Design review of a nanobody against RNA polymerase subunit Rpo6

A methionine at the end of a helix is the landmark of this site, with binder side chains from two loops and the framework gathered around it. The target is DNA-directed RNA polymerase subunit Rpo6 from Thermoproteaceae, and the binder is a 118-residue nanobody. All structures and binding effects here are computed, and none is measured.

Target sequence: MTTSELIERINKLIDVVDKAINKREFYPPRLTKYETARIIGARALQLAMGAQPLVDIQEVGSVDPVLIAMEELRRGLLDFIIVREMPDGKTMRIRLKELLELERTL

Starting design: QVQLQESGGGLVQPGGSLRLSCAASGFTFGDYFDSWVRQAPGEGREWVSSIDSDGRIIYYADSVKGRFTIARDNVKNTLYLLMDSLKSDDTAVYYCARADFDFGDISWGQGTQVTVSS

Numbering is sequential along each chain and follows no antibody scheme. At the start, binder Ser35, Val37 and Ile106 surround that methionine, target Met49, while binder Phe33, Ala99 and Phe101 cover target Leu45. Binder Asp31 and Asp52 form salt bridges with target Arg38, and the CDR2 backbone pairs with a target strand at Ile81 and Val83. Each variant is built on the current lead, initially this design.

Variant 1. Changing aspartate 102 to asparagine is predicted to leave the binder about as potent as before. This CDR3 aspartate only grazes target Asn11, and the asparagine holds no lasting contact, so the charge seems to matter little. The starting design remains the current lead.

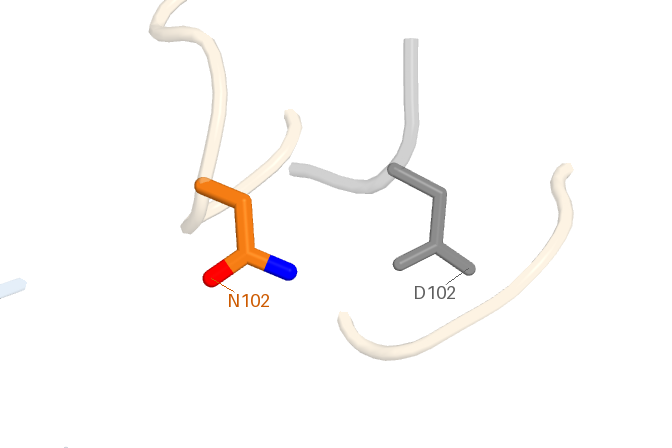
Aspartate 102 (gray) to asparagine (orange), with the old binder laid onto the new pose; target residues, blue in close-ups, are too distant to draw. These views use one predicted model apiece and draw its polar contacts as dashes; a bond that most other predictions lack is treated as absent in the text.

Variant 2. With isoleucine 58 changed to phenylalanine, modelled binding drops sharply. Ile58, in CDR2, shares a backbone hydrogen bond with target Ile81, whereas the variant has no reliable placement on the target. A rigid aromatic ring may fit poorly beside the paired strands.

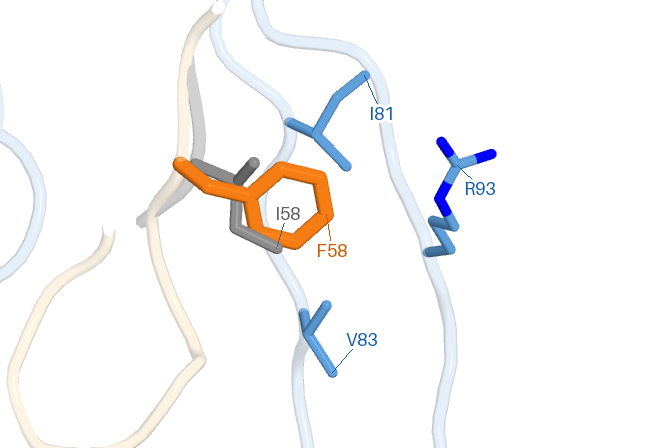
Isoleucine 58 to phenylalanine, with target Ile81, Val83 and Arg93.

Variant 3. The predicted affinity of the alanine 99 to tryptophan variant sinks far below that of the current lead. The alanine's methyl group, in CDR3, rests against target Leu45. No convincing complex forms with tryptophan, which suggests too little room for an indole against this helix.

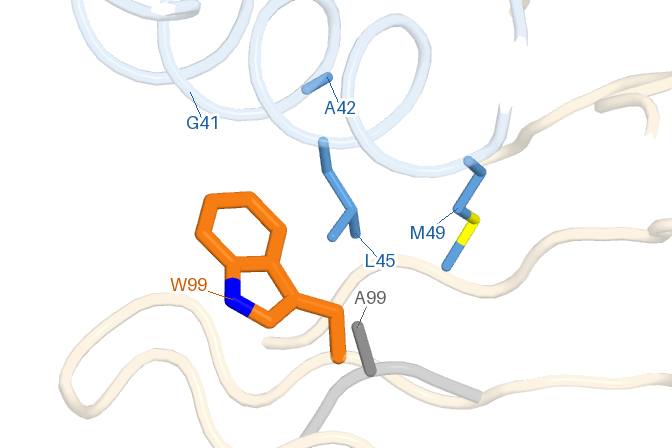
Alanine 99 to tryptophan, with target Gly41, Ala42, Leu45 and Met49.

Variant 4. Compared with the current lead, the binder carrying alanine 99 to valine shows a loss of computed affinity. Alanine's contact with target Leu45 gives way to an uncertain binding mode. Even a small branched side chain may crowd this spot.

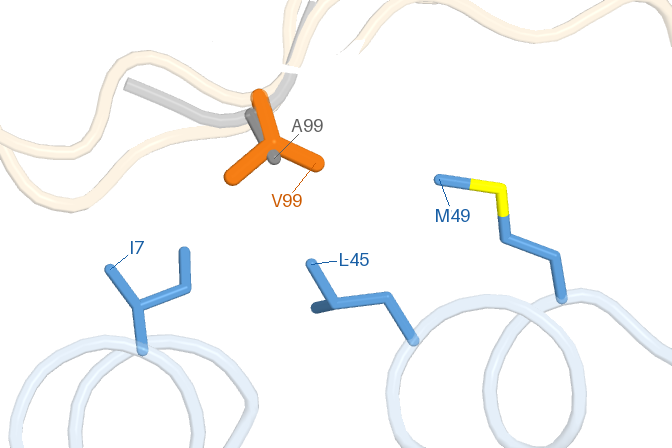
Alanine 99 to valine, with target Ile7, Leu45 and Met49.

Variant 5. Together, serine 35 to isoleucine and isoleucine 58 to tryptophan push predicted binding steeply downward. In the current lead, Ser35 of CDR1 touches target Met49 and Ile58 pairs with target Ile81, but the variant cannot be placed with confidence. Both substitutions add bulk at the interface, and either could be responsible.

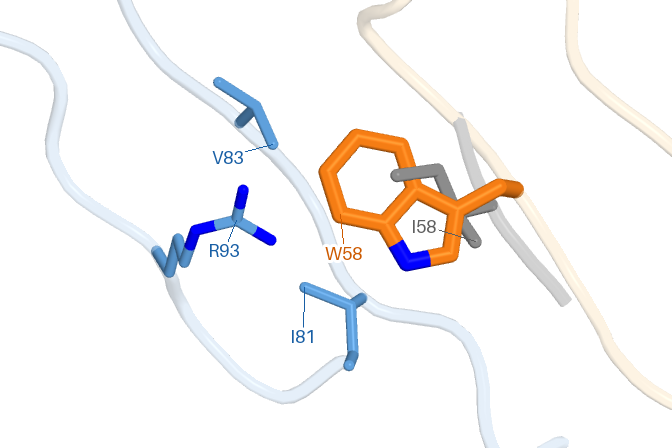
Isoleucine 58 to tryptophan, with target Ile81, Val83 and Arg93.

Variant 6. Changing serine 35 to arginine is expected to render the binder far less potent. The small serine sits against target Met49, while arginine yields no dependable pose. A long, charged side chain is probably hard to accommodate beside the nonpolar methionine.

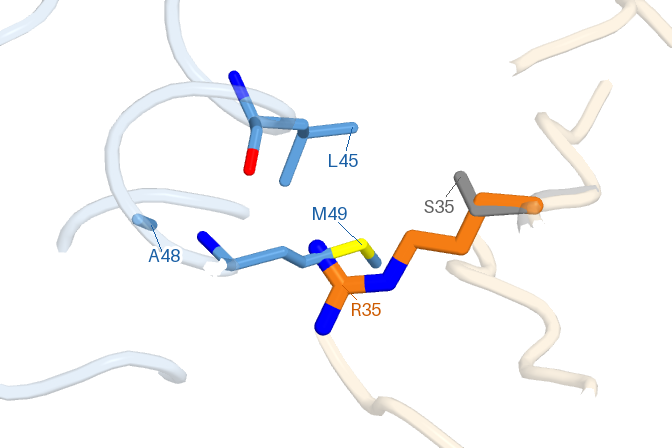
Serine 35 to arginine, laid onto the earlier design's pose, with target Leu45, Ala48 and Met49.

Variant 7. With isoleucine 58 changed to valine, modelled binding falls a long way. Valine keeps the branching and is only one carbon smaller, yet the pose that pairs this position with target Ile81 becomes uncertain. The backbone hydrogen bond alone does not explain such sensitivity to the side chain.

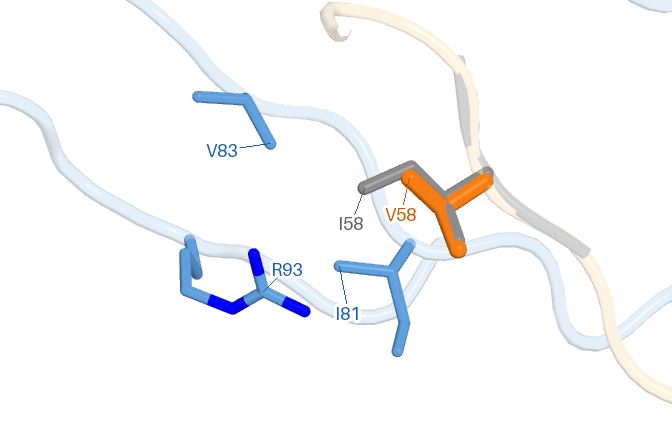
Isoleucine 58 to valine, with target Ile81, Val83 and Arg93.

Variant 8. The predicted affinity of the variant combining arginine 56 to glutamine with glycine 104 to alanine falls below that of the current lead. The original residues both make backbone hydrogen bonds, Arg56 in CDR2 to target Val83 and Gly104 in CDR3 to target Ser4. The variant gives no trustworthy structure, and the effects of the lost charge and the added methyl cannot be separated.

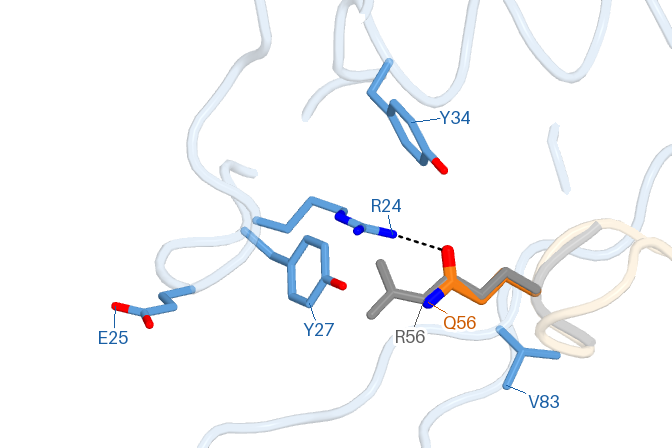
Arginine 56 to glutamine, with target Glu25, Tyr27, Tyr34 and Val83.

Variant 9. Compared with the current lead, the binder carrying aspartate 102 to asparagine and glycine 104 to proline shows a gain in computed affinity. Asp102 brushes target Asn11 and Gly104 bonds to target Ser4, while neither replacement holds a steady contact in this model. Proline may help by stiffening CDR3, since the asparagine alone is neutral in variant 1, although proline is not tested separately. Both substitutions are carried forward.

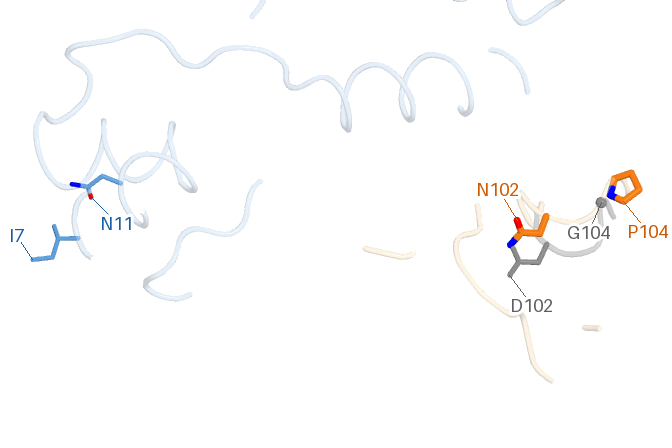
Glycine 104 to proline and aspartate 102 to asparagine, with target Ile7 and Asn11.

Variant 10. Combining isoleucine 58 to threonine with alanine 99 to methionine drives predicted binding far downward. The original residues meet target Ile81 and Leu45 respectively, and the variant finds no well-defined position. One substitution adds polarity beside the strand and the other adds length against the helix. Both positions are already sensitive on their own, so neither takes sole blame.

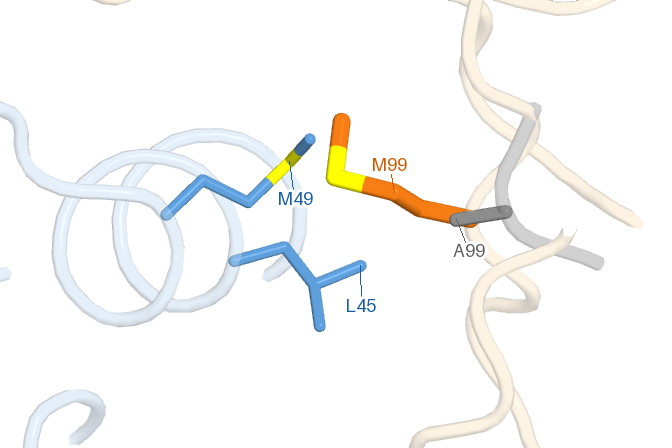
Alanine 99 to methionine, with target Leu45 and Met49.

Variant 11. Changing phenylalanine 29 to serine is predicted to render the binder more potent. Neither residue at this CDR1 position keeps contact with the target, and binder Asp31 loses its packing against target Arg38. The contacts do not explain the gain, though a shift in loop shape is possible. This variant becomes the current lead.

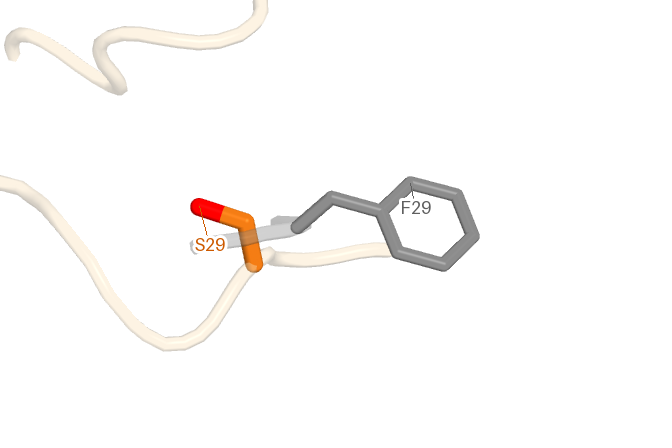
Phenylalanine 29 to serine, with the old binder laid onto the new pose and no target residue near enough to draw.

Variant 12. With aspartate 54 changed to tryptophan and arginine 56 to tyrosine, modelled binding drops heavily. Asp54 has no persistent target partner, Arg56 pairs with the backbone of target Val83, and the variant lacks a credible pose. Exchanging two charged residues for aromatics may disturb CDR2, but their separate contributions are unknown.

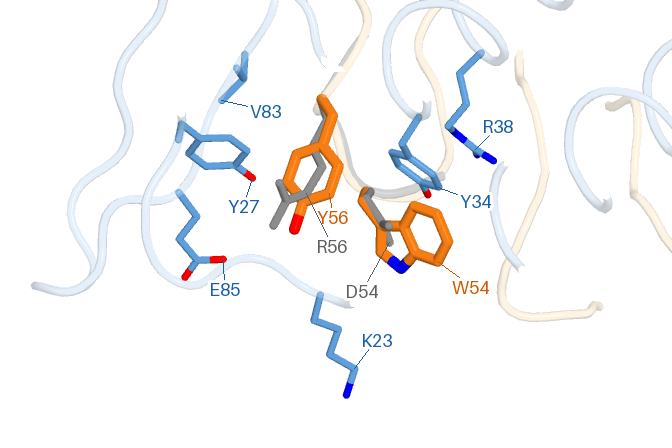
Arginine 56 to tyrosine and aspartate 54 to tryptophan, with target Tyr34, Arg38, Val83 and Glu85.

Variant 13. The predicted affinity of the phenylalanine 33 to proline variant lies far below that of the current lead. Phe33, in CDR1, covers target Arg38, Ala42 and Leu45. Proline keeps the last two but loses Arg38, which gains a salt bridge with binder Asp54. That bridge apparently cannot make up for the broad aromatic surface, and proline may also strain the backbone.

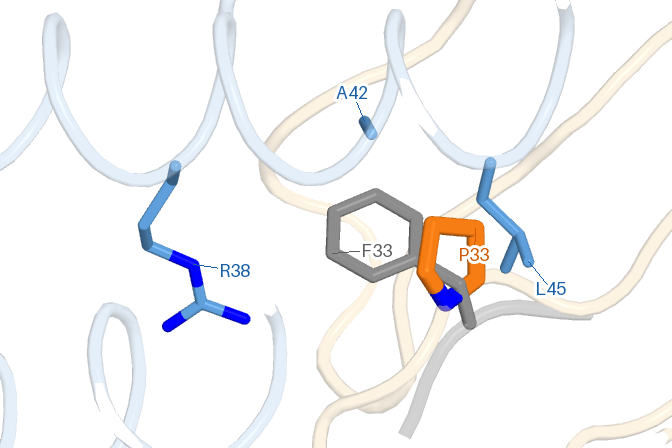
Phenylalanine 33 to proline, with target Arg38, Ala42 and Leu45.

Variant 14. Relative to the current lead, the binder carrying arginine 56 to phenylalanine shows a large loss of computed affinity. Phenylalanine could in principle keep the backbone bond to target Val83, but no reliable complex emerges. The arginine side chain therefore seems to matter, perhaps through its charge or flexibility.

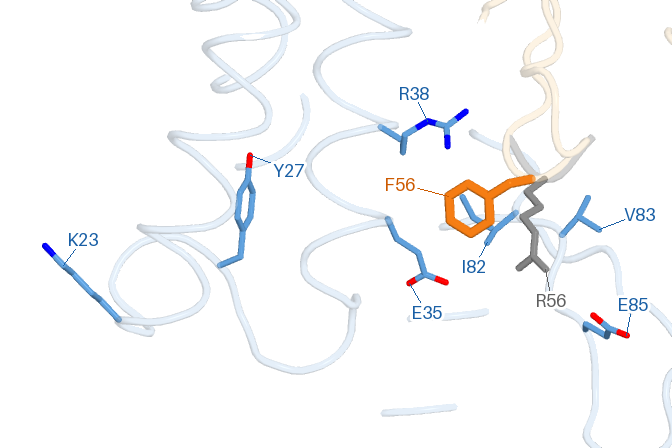
Arginine 56 to phenylalanine, with target Glu35, Arg38, Val83 and Glu85.

Variant 15. Changing proline 104 to serine pushes predicted binding downward. In the current lead, Pro104 makes a backbone hydrogen bond to target Ser4. Serine keeps it and adds contact with target Glu8, but binder Tyr59 loses its hydrogen bond to the backbone of target Asp79. The result fits the idea that proline helps by restraining the loop, and Pro104 stays.

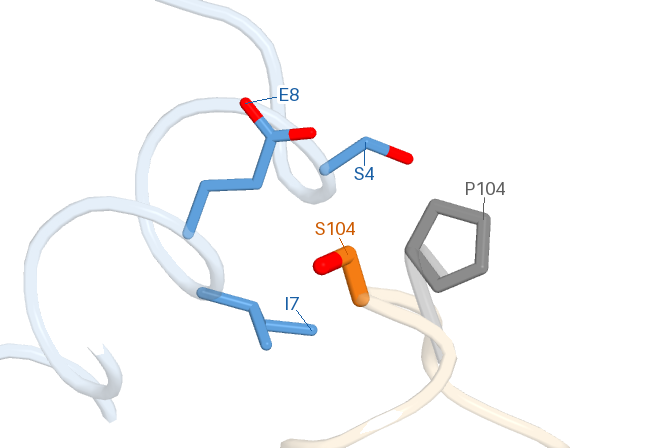
Proline 104 to serine, with target Ser4, Ile7 and Glu8.

Variant 16. Changing isoleucine 57 to leucine is expected to make the binder more potent. Leucine retains this CDR2 position's contacts with target Ile39 and Phe80 and also reaches target Arg38, while binder Ile58 now packs against target Ile81. Moving the branch point one carbon outward probably improves the nonpolar fit between helix and strand. Leu57 joins the current lead.

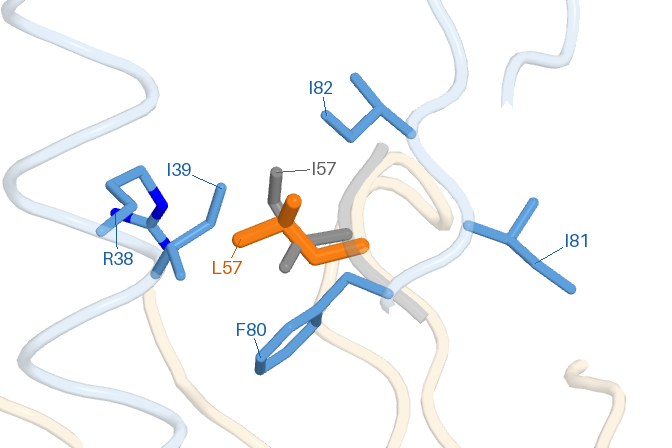
Isoleucine 57 to leucine, with target Arg38, Ile39, Phe80 and Ile81.

Variant 17. With arginine 56 changed to tryptophan, modelled binding falls steeply. Tryptophan preserves the backbone bond to target Val83 and adds packing against target Tyr34, Glu35, Arg38, Ile82 and Val83. Across the interface, however, binder Phe101 loses target Ile14. The extra local contact may come at the cost of the positive charge or of the binder's overall seating.

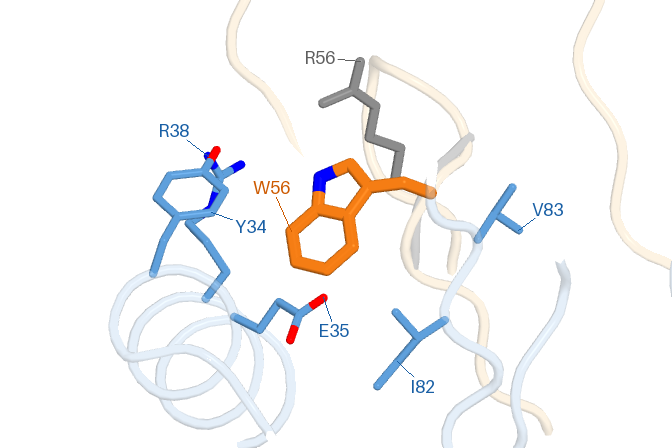
Arginine 56 to tryptophan, with the old binder laid onto the new pose, beside target Tyr34, Glu35, Arg38, Ile82 and Val83.

Variant 18. The predicted affinity of the arginine 56 to methionine variant sinks below that of the current lead. Methionine keeps the backbone bond to target Val83 and touches target Tyr34. Its flexibility may explain why it costs less than the aromatics. Every replacement here removes a positive charge near acidic target residues, a plausible shared cause, although Arg56 shows no salt bridge.

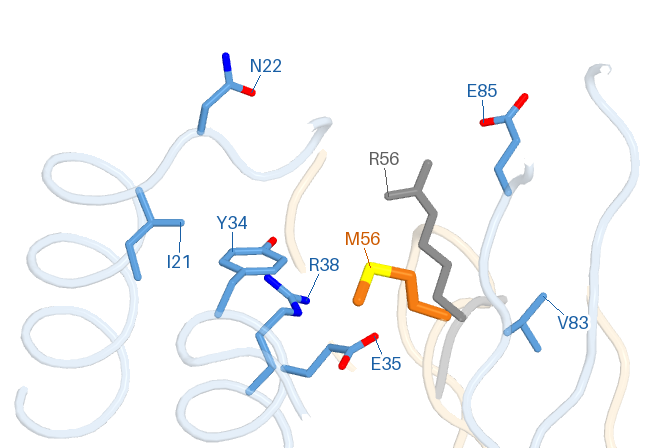
Arginine 56 to methionine, with target Tyr34, Glu35, Val83 and Glu85.

Variant 19. Compared with the current lead, the binder carrying phenylalanine 103 to tryptophan shows essentially no change in computed affinity. Phe103, in CDR3, only skims target Ile7, and tryptophan finds no stable partner. Binder Asp105 loses its hydrogen bond to target Ser4 without evident cost. The position appears peripheral, and the substitution is not kept.

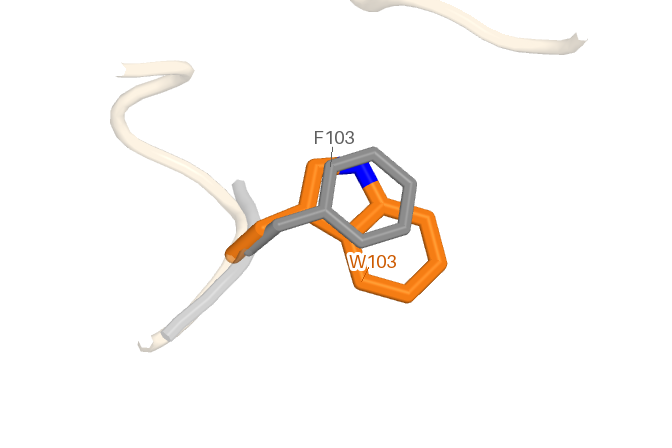
Phenylalanine 103 to tryptophan, with no target residue near enough to draw.

The best design overall is variant 16, which carries phenylalanine 29 to serine, isoleucine 57 to leucine, aspartate 102 to asparagine and glycine 104 to proline. It is predicted to bind far better than the starting design, and its interface is modelled with confidence.

Final design: QVQLQESGGGLVQPGGSLRLSCAASGFTSGDYFDSWVRQAPGEGREWVSSIDSDGRLIYYADSVKGRFTIARDNVKNTLYLLMDSLKSDDTAVYYCARADFNFPDISWGQGTQVTVSS

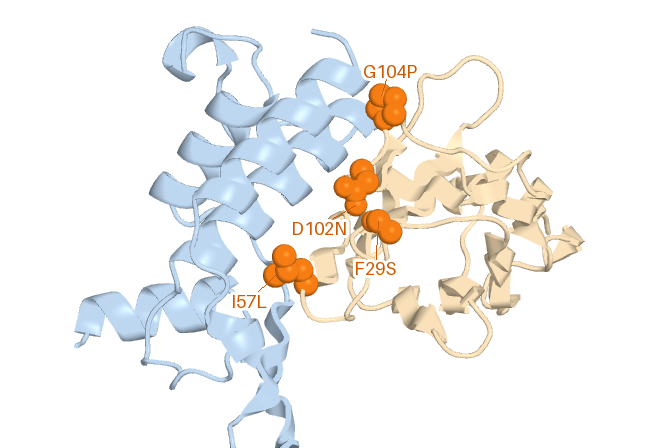
The whole final complex, with the target pale blue, the binder pale orange and the side chains that differ from the start as orange spheres.

The predictions favor a binder whose CDR2 backbone pairs with target Ile81 and Val83, with arginine at binder position 56, leucine at 57 and isoleucine at 58. Next to these, binder Tyr59 spans target Arg43, Gln46 and Leu78 to Phe80. Against the helix bearing target Leu45 and Met49, they favor aromatic Phe33 alongside small residues at binder positions 35 and 99. Binder Trp47, Phe101 and Ile106 extend the packing, while binder Asp31 and Asp52 complement target Arg38 and binder Lys65 complements target Asp79; these, like Tyr59, are never varied.

At the margins, the predictions favor serine at binder position 29 and proline at 104, and tolerate the conservative substitutions at 102 and 103. They argue against bulk at 35 or 99, proline at 33, and replacing Ile58 or Arg56, even when a large aromatic at 56 touches more of the target.